Interviewer: The target is a DUF4404 family protein from Cellvibrionaceae: MTTEQELHQALAKLKQVMREALGDHERDLFGDIATRIAGGHPDENVKDELAEKAVEFEVSHPTLAKTIKEVMETLKNMGV

The starting antibody Fv, with heavy (HC) and light (LC) chains each numbered sequentially, is: VH: QVQLVQSGAELKKPGASVKLSCKASGYTFTLYDISWVKQATGQGLEWIGEIVPDNGKAYYNEKFKGRATLTADKSTSTAYMELRSLRSEDSAVYFCAREELFYLLDIWGTGTTVTVSS VL: DIQMTQSPSSLSASVGDRVTITCKASDHLYKQLAWYQQKPGQAPRLLISGASRLQTGVPSRFSGSGTGKDYTLTISSLQPEDFATYYCQQTRSDKITFGGGTKVEIK

This is the structural model for those sequences.
């Protein structure tokens, strides 16, 4: 599986976990994150926001926190 | 090579049900969700819902909840939409479309025409 | 739900004209906006994602721009094959919504 396919898989999983765990308001943030990632060049703010959200959800939504960390790791492996 | 091939036209009477198919090829079926979109003649696009092939979960537009059922068969790479209790207002072309990333519909099927008349 | 208001509902133009179509959302989209082209008897075709990112195979005369709630699709020099109906779609929310469409007709 290519690193691009791995990112797509991680984002698809994030989409599903987000839809099951969060209400409409919280999904707005992830939509913004997805747009910035889809450009292939997430900036430092996106990486910081993902890290902050992983910490925020670690207790209340552990599967979501884990999935966010998987996206972060995939981005790191792509050199972004 | 990526394509969604939809089943043929349907002629139905009010009160009947219809089950439409959408066969995917050229990509890994379980990596992408499938949306269904209605377009009545000369009208705009209306989202019906989506099916997640990987886990079988479906999400619906409230207008169709209770009448539409979305399913997927991983073994045949085919998505299905069943619409029950058909009315004349259900006469339309129904598209399936592949979701790329978040809610972007990058590949569309050719559409299936459903005609509901007495 | 995010409502999408598209204008105009139709327009008439000549080959070579510059055409601008507007899409307004009821909430901020953060550039999560797609544009589709649909010719009669055909399925929609994705043209632009992320408000401004042109899809592969789409001619460079198509461009998208916008931020916040307000987005535009521009065709810089209309060609005969561009007479079609165009739809915007917000890609922010899983409750997918489309604009009402803009029919571009030959003058």

Designer: Every structure and binding outcome here is a computed prediction, not a measurement.

Interviewer: HC Y59 rests against target R19, and LC K95 forms a salt bridge with target D24. Should I expect HC Y59→M/LC K95→R to leave binding intact, or change it?

Designer: Change it, for the worse, by prediction. The model cannot place this candidate reliably, so contacts offer no explanation. The starting design remains the template.

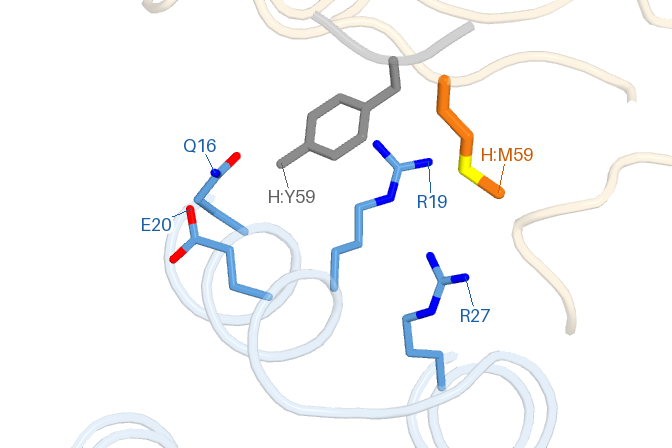
HC Y59→M near target Q16, R19, E20 and R27, with the old side chain gray, the new one orange and target residues blue. In every panel, a dashed line is a polar contact in that particular model; the text counts only contacts that most of the models share.

Interviewer: Which way does HC Y59→M alone shift affinity?

Designer: Downward; predicted affinity drops, again without a dependable pose. A flexible methionine may be a poor substitute for a flat ring against target R19.

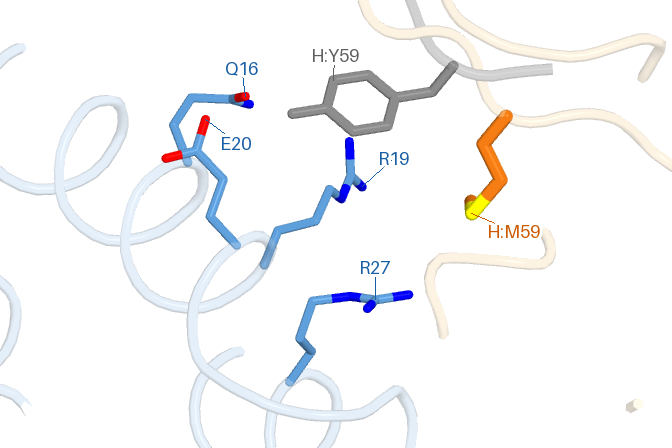
HC Y59→M with target Q16, R19, E20 and R27.

Interviewer: HC Y32 lies against target H8. Up, down or flat for HC Y32→F/HC Y59→M?

Designer: Down, steeply, in the prediction. Losing the HC Y32 hydroxyl may add to the methionine's cost, but the pose is too uncertain to show how.

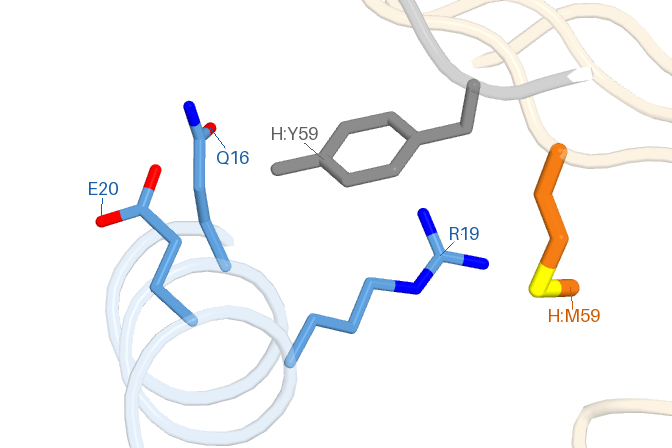
HC Y59→M beside target Q16, R19 and E20.

Interviewer: HC V52, in CDR-H2, touches target Q16. How does HC V52→F/LC K95→R look?

Designer: Promising: modelled binding improves, and this becomes the template. The phenylalanine spans target A12 and Q16. The arginine bridges target D24 and D28, though it sits near the like-charged R27, and LC S93 gains a hydrogen bond to target D28. Broader packing and extra charge pairing may both help.

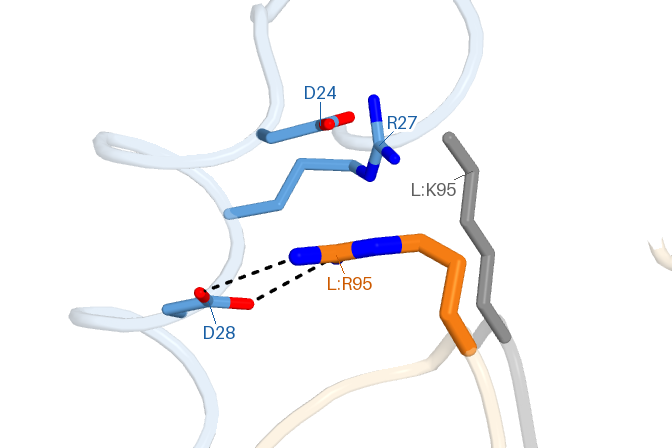
LC K95→R among target D24, R27 and D28.

Interviewer: HC L101, in CDR-H3, nestles against target H8, L11 and A12. Does HC Y32→V/HC L101→T undermine what the template does well?

Designer: Yes, it is predicted to. The valine makes no lasting contact, and the threonine meets target A38 instead. Both seem too short to cover the helix around target H8.

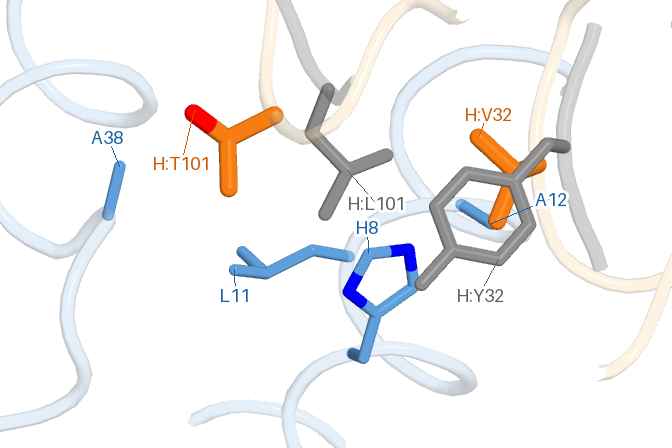
HC Y32→V/HC L101→T with target H8, L11, A12 and A38.

Interviewer: HC L31 grazes target H8, Q9 and A12, while HC F52 covers A12 and Q16. How would binding shift with HC L31→P/HC F52→K?

Designer: It is expected to weaken greatly, and no reliable pose emerges. Proline might distort CDR-H1, and lysine puts a charge where a ring packs in the template.

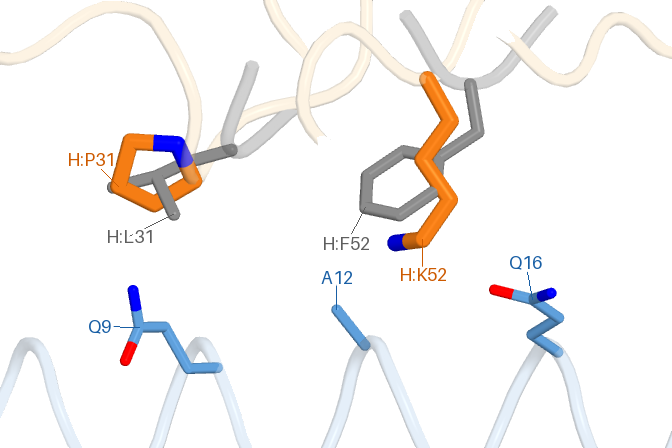
HC L31→P/HC F52→K near target Q9, A12 and Q16.

Interviewer: HC E100 hydrogen-bonds to target H8, and HC Y59 still leans on target R19. Does HC Y59→E/HC E100→T leave binding intact?

Designer: No, predicted binding is far worse, with no trustworthy placement. Glutamate could in principle pair with arginine, but apparently cannot make up for what these mutations remove together.

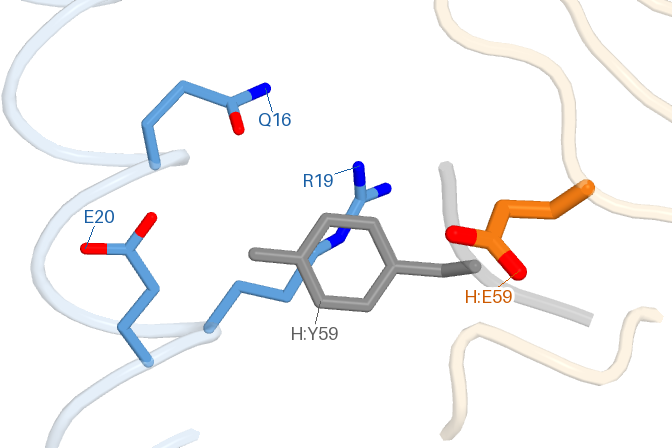
HC Y59→E beside target Q16, R19 and E20.

Interviewer: HC E99 forms a salt bridge with target K15. Predict the direction for HC E99→D.

Designer: Upward; computed affinity rises, making this the template. Aspartate keeps the bridge, and the HC L101 backbone gains a hydrogen bond to the same lysine. The shorter acid may draw that lysine closer to the loop.

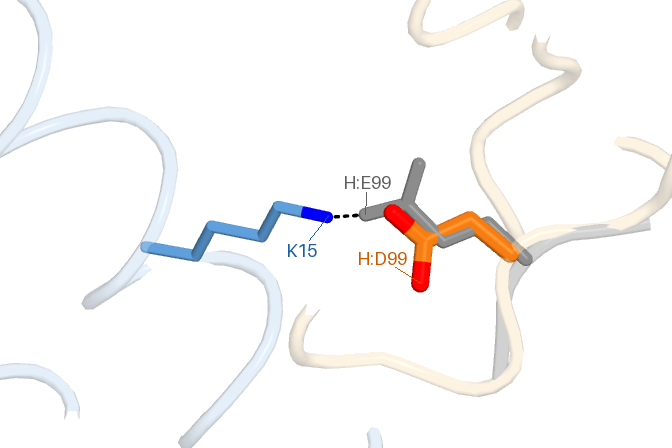
HC E99→D with target K15.

Interviewer: HC E100 now only brushes target H8. Up, down or flat for HC E100→L?

Designer: Down, by a large predicted margin. Leucine brushes that histidine too, so the contacts don't explain it. Perhaps the loop needs an acidic or water-friendly side chain here.

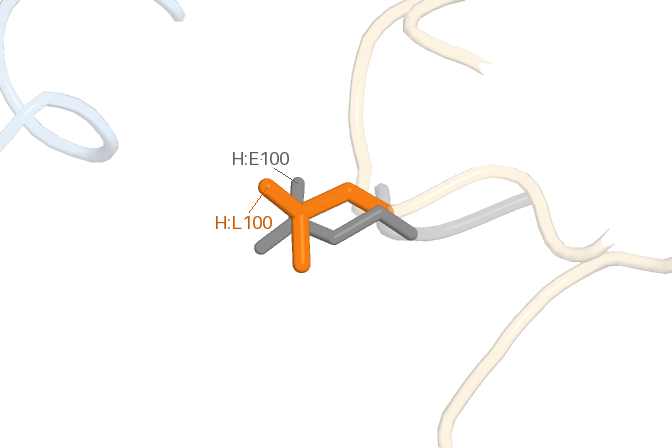
HC E100→L, with no target residue close enough to draw.

Interviewer: HC E50 pairs with both target K15 and R19. How does HC E50→Q look?

Designer: Very poor; modelled binding deteriorates sharply. Glutamine merely skims both residues, and hydrogen bonds to target T35 and D28 disappear elsewhere. Since its size is nearly the same, the missing charge is the likely cause.

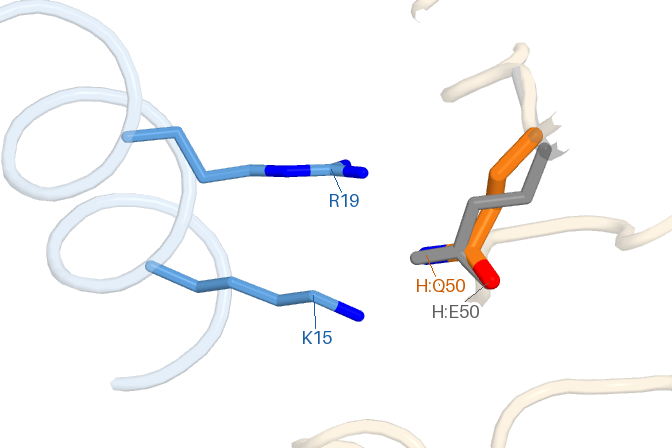
HC E50→Q with target K15 and R19.

Interviewer: Does HC L101→G, removing the side chain that meets target H8, L11 and A12, undermine the template?

Designer: Yes, severely, according to the prediction. The backbone hydrogen bond to target K15 survives, but the leucine's packing is gone. That suggests its nonpolar bulk matters, and glycine may also loosen the loop.

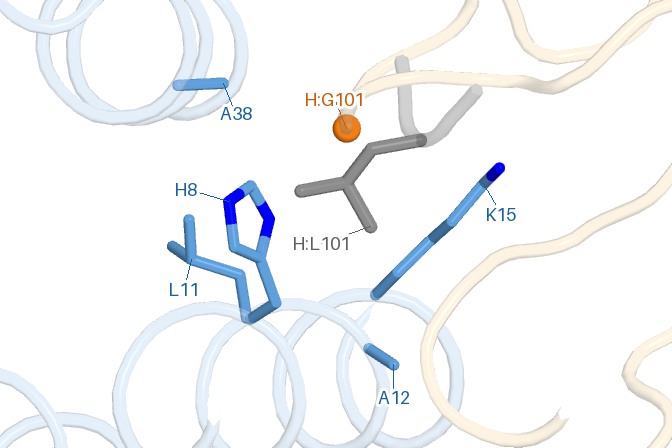
HC L101→G near target H8, L11, A12, K15 and A38.

Interviewer: LC S93 hydrogen-bonds to target D28, and HC Y59 covers target R19. How would binding shift with HC Y59→I/LC S93→K?

Designer: It would weaken, the model predicts. Isoleucine still touches target R19, and the lysine bridges target D28, but LC R95 loses its own bridge there. The new charge may simply displace an existing partner, while isoleucine may fit less well than the ring.

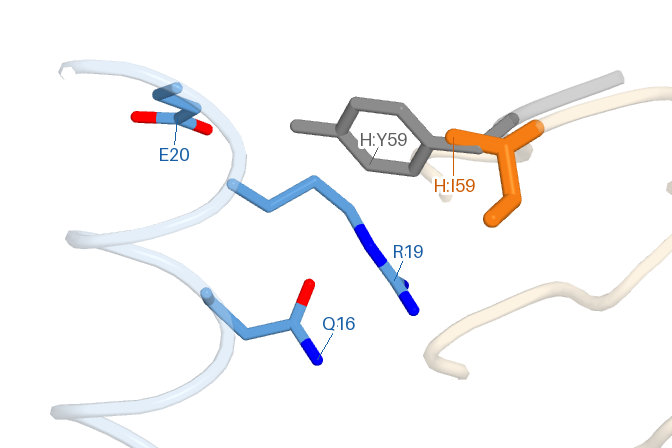
HC Y59→I beside target Q16, R19 and E20.

Interviewer: HC F102 sits against target K15 and A34, next to HC L101 on its helical patch. Should I expect HC L101→R/HC F102→W to change binding?

Designer: Yes, much for the worse, as modelled. Tryptophan adds target L14 and M18. Arginine keeps target H8 and reaches the A38 backbone, but gives up L11, A12 and the backbone bond to K15. The bulkier pair probably seats the loop less well.

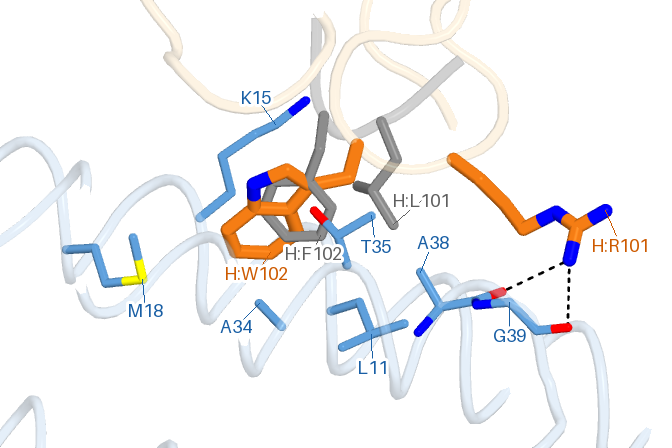
HC L101→R/HC F102→W amid target L11, K15, M18, A34 and A38.

Interviewer: HC Y32 contacts target H8, and LC R95 bridges target D24 and D28. Which direction for HC Y32→T/LC R95→K?

Designer: Downward; expected affinity falls. Threonine has no stable hold on the target, and lysine bridges only D24. Either loss could be responsible.

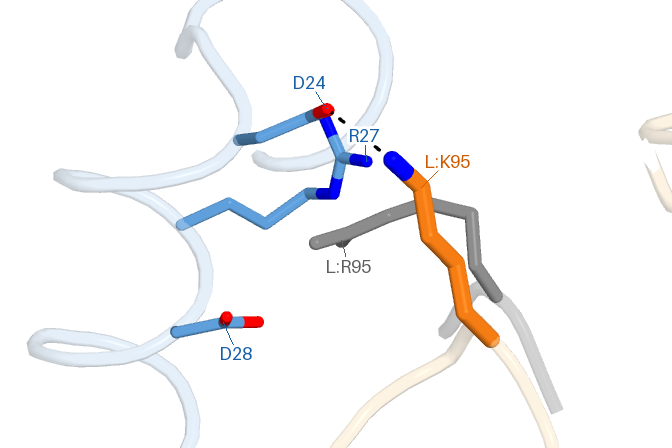
LC R95→K among target D24, R27 and D28.

Interviewer: HC T28 makes no lasting contact, and LC Y30 just grazes target D32. Up, down or flat for HC T28→S/LC Y30→L?

Designer: Up, by prediction, and this becomes the template. Serine also lacks a steady contact, but leucine settles against target D32. LC R92 gains a salt bridge to that aspartate, while LC S93 loses its bond to target D28. The smaller leucine may make room for the new pairing.

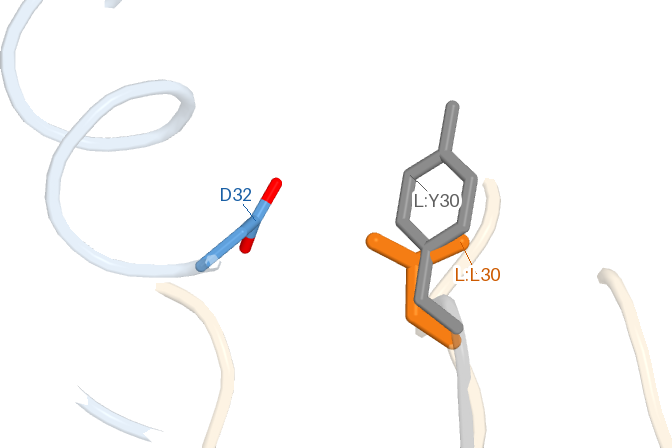
LC Y30→L with target D32.

Interviewer: Neither HC S28 nor LC K31 steadily touches the target. How does HC S28→T/LC K31→R look?

Designer: Unremarkable, with predicted binding about the same, so the template stays. Neither new residue engages the target. This hints that LC L30 matters more than HC S28, though no candidate isolates it.

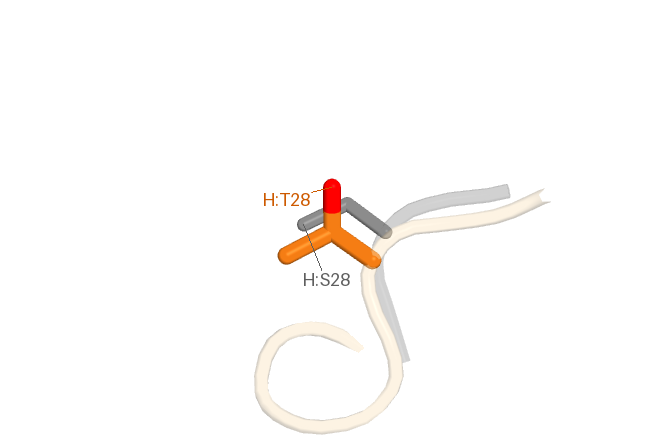
HC S28→T, with no target residue near enough to show.

Interviewer: Which design comes out best overall?

Designer: The one carrying HC T28→S/HC V52→F/HC E99→D/LC Y30→L/LC K95→R. It is predicted to bind far better than the start, with a confidently modelled interface: VH: QVQLVQSGAELKKPGASVKLSCKASGYSFTLYDISWVKQATGQGLEWIGEIFPDNGKAYYNEKFKGRATLTADKSTSTAYMELRSLRSEDSAVYFCARDELFYLLDIWGTGTTVTVSS VL: DIQMTQSPSSLSASVGDRVTITCKASDHLLKQLAWYQQKPGQAPRLLISGASRLQTGVPSRFSGSGTGKDYTLTISSLQPEDFATYYCQQTRSDRITFGGGTKVEIK

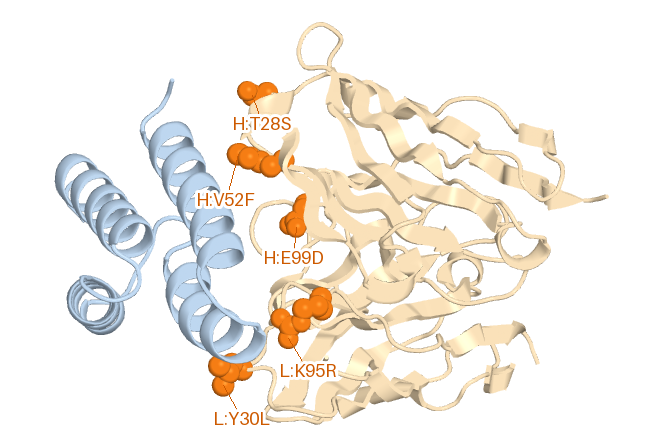
The whole final complex, with the target pale blue, the binder pale orange and side chains that differ from the start as orange spheres.

Interviewer: What does this target want from a binder?

Designer: The predictions favor acids around target K15 and R19: HC D33, HC E50 and the short HC D99. Around them they favor nonpolar and aromatic packing, with HC L101 on target H8, L11 and A12, and rings at HC 32, 52, 59 and 102 against target H8, Q16, R19 and A34 respectively. The target's acidic D24, D28 and D32 suit LC R95 and LC R92, with a compact LC L30 alongside. Several of these preferences rest on paired mutations or on contacts alone.

The clearest things to avoid, by prediction, are neutralizing HC E50, stripping the HC L101 side chain, trading HC Y59 for methionine, and putting leucine in place of HC E100, even though that glutamate hardly meets the target.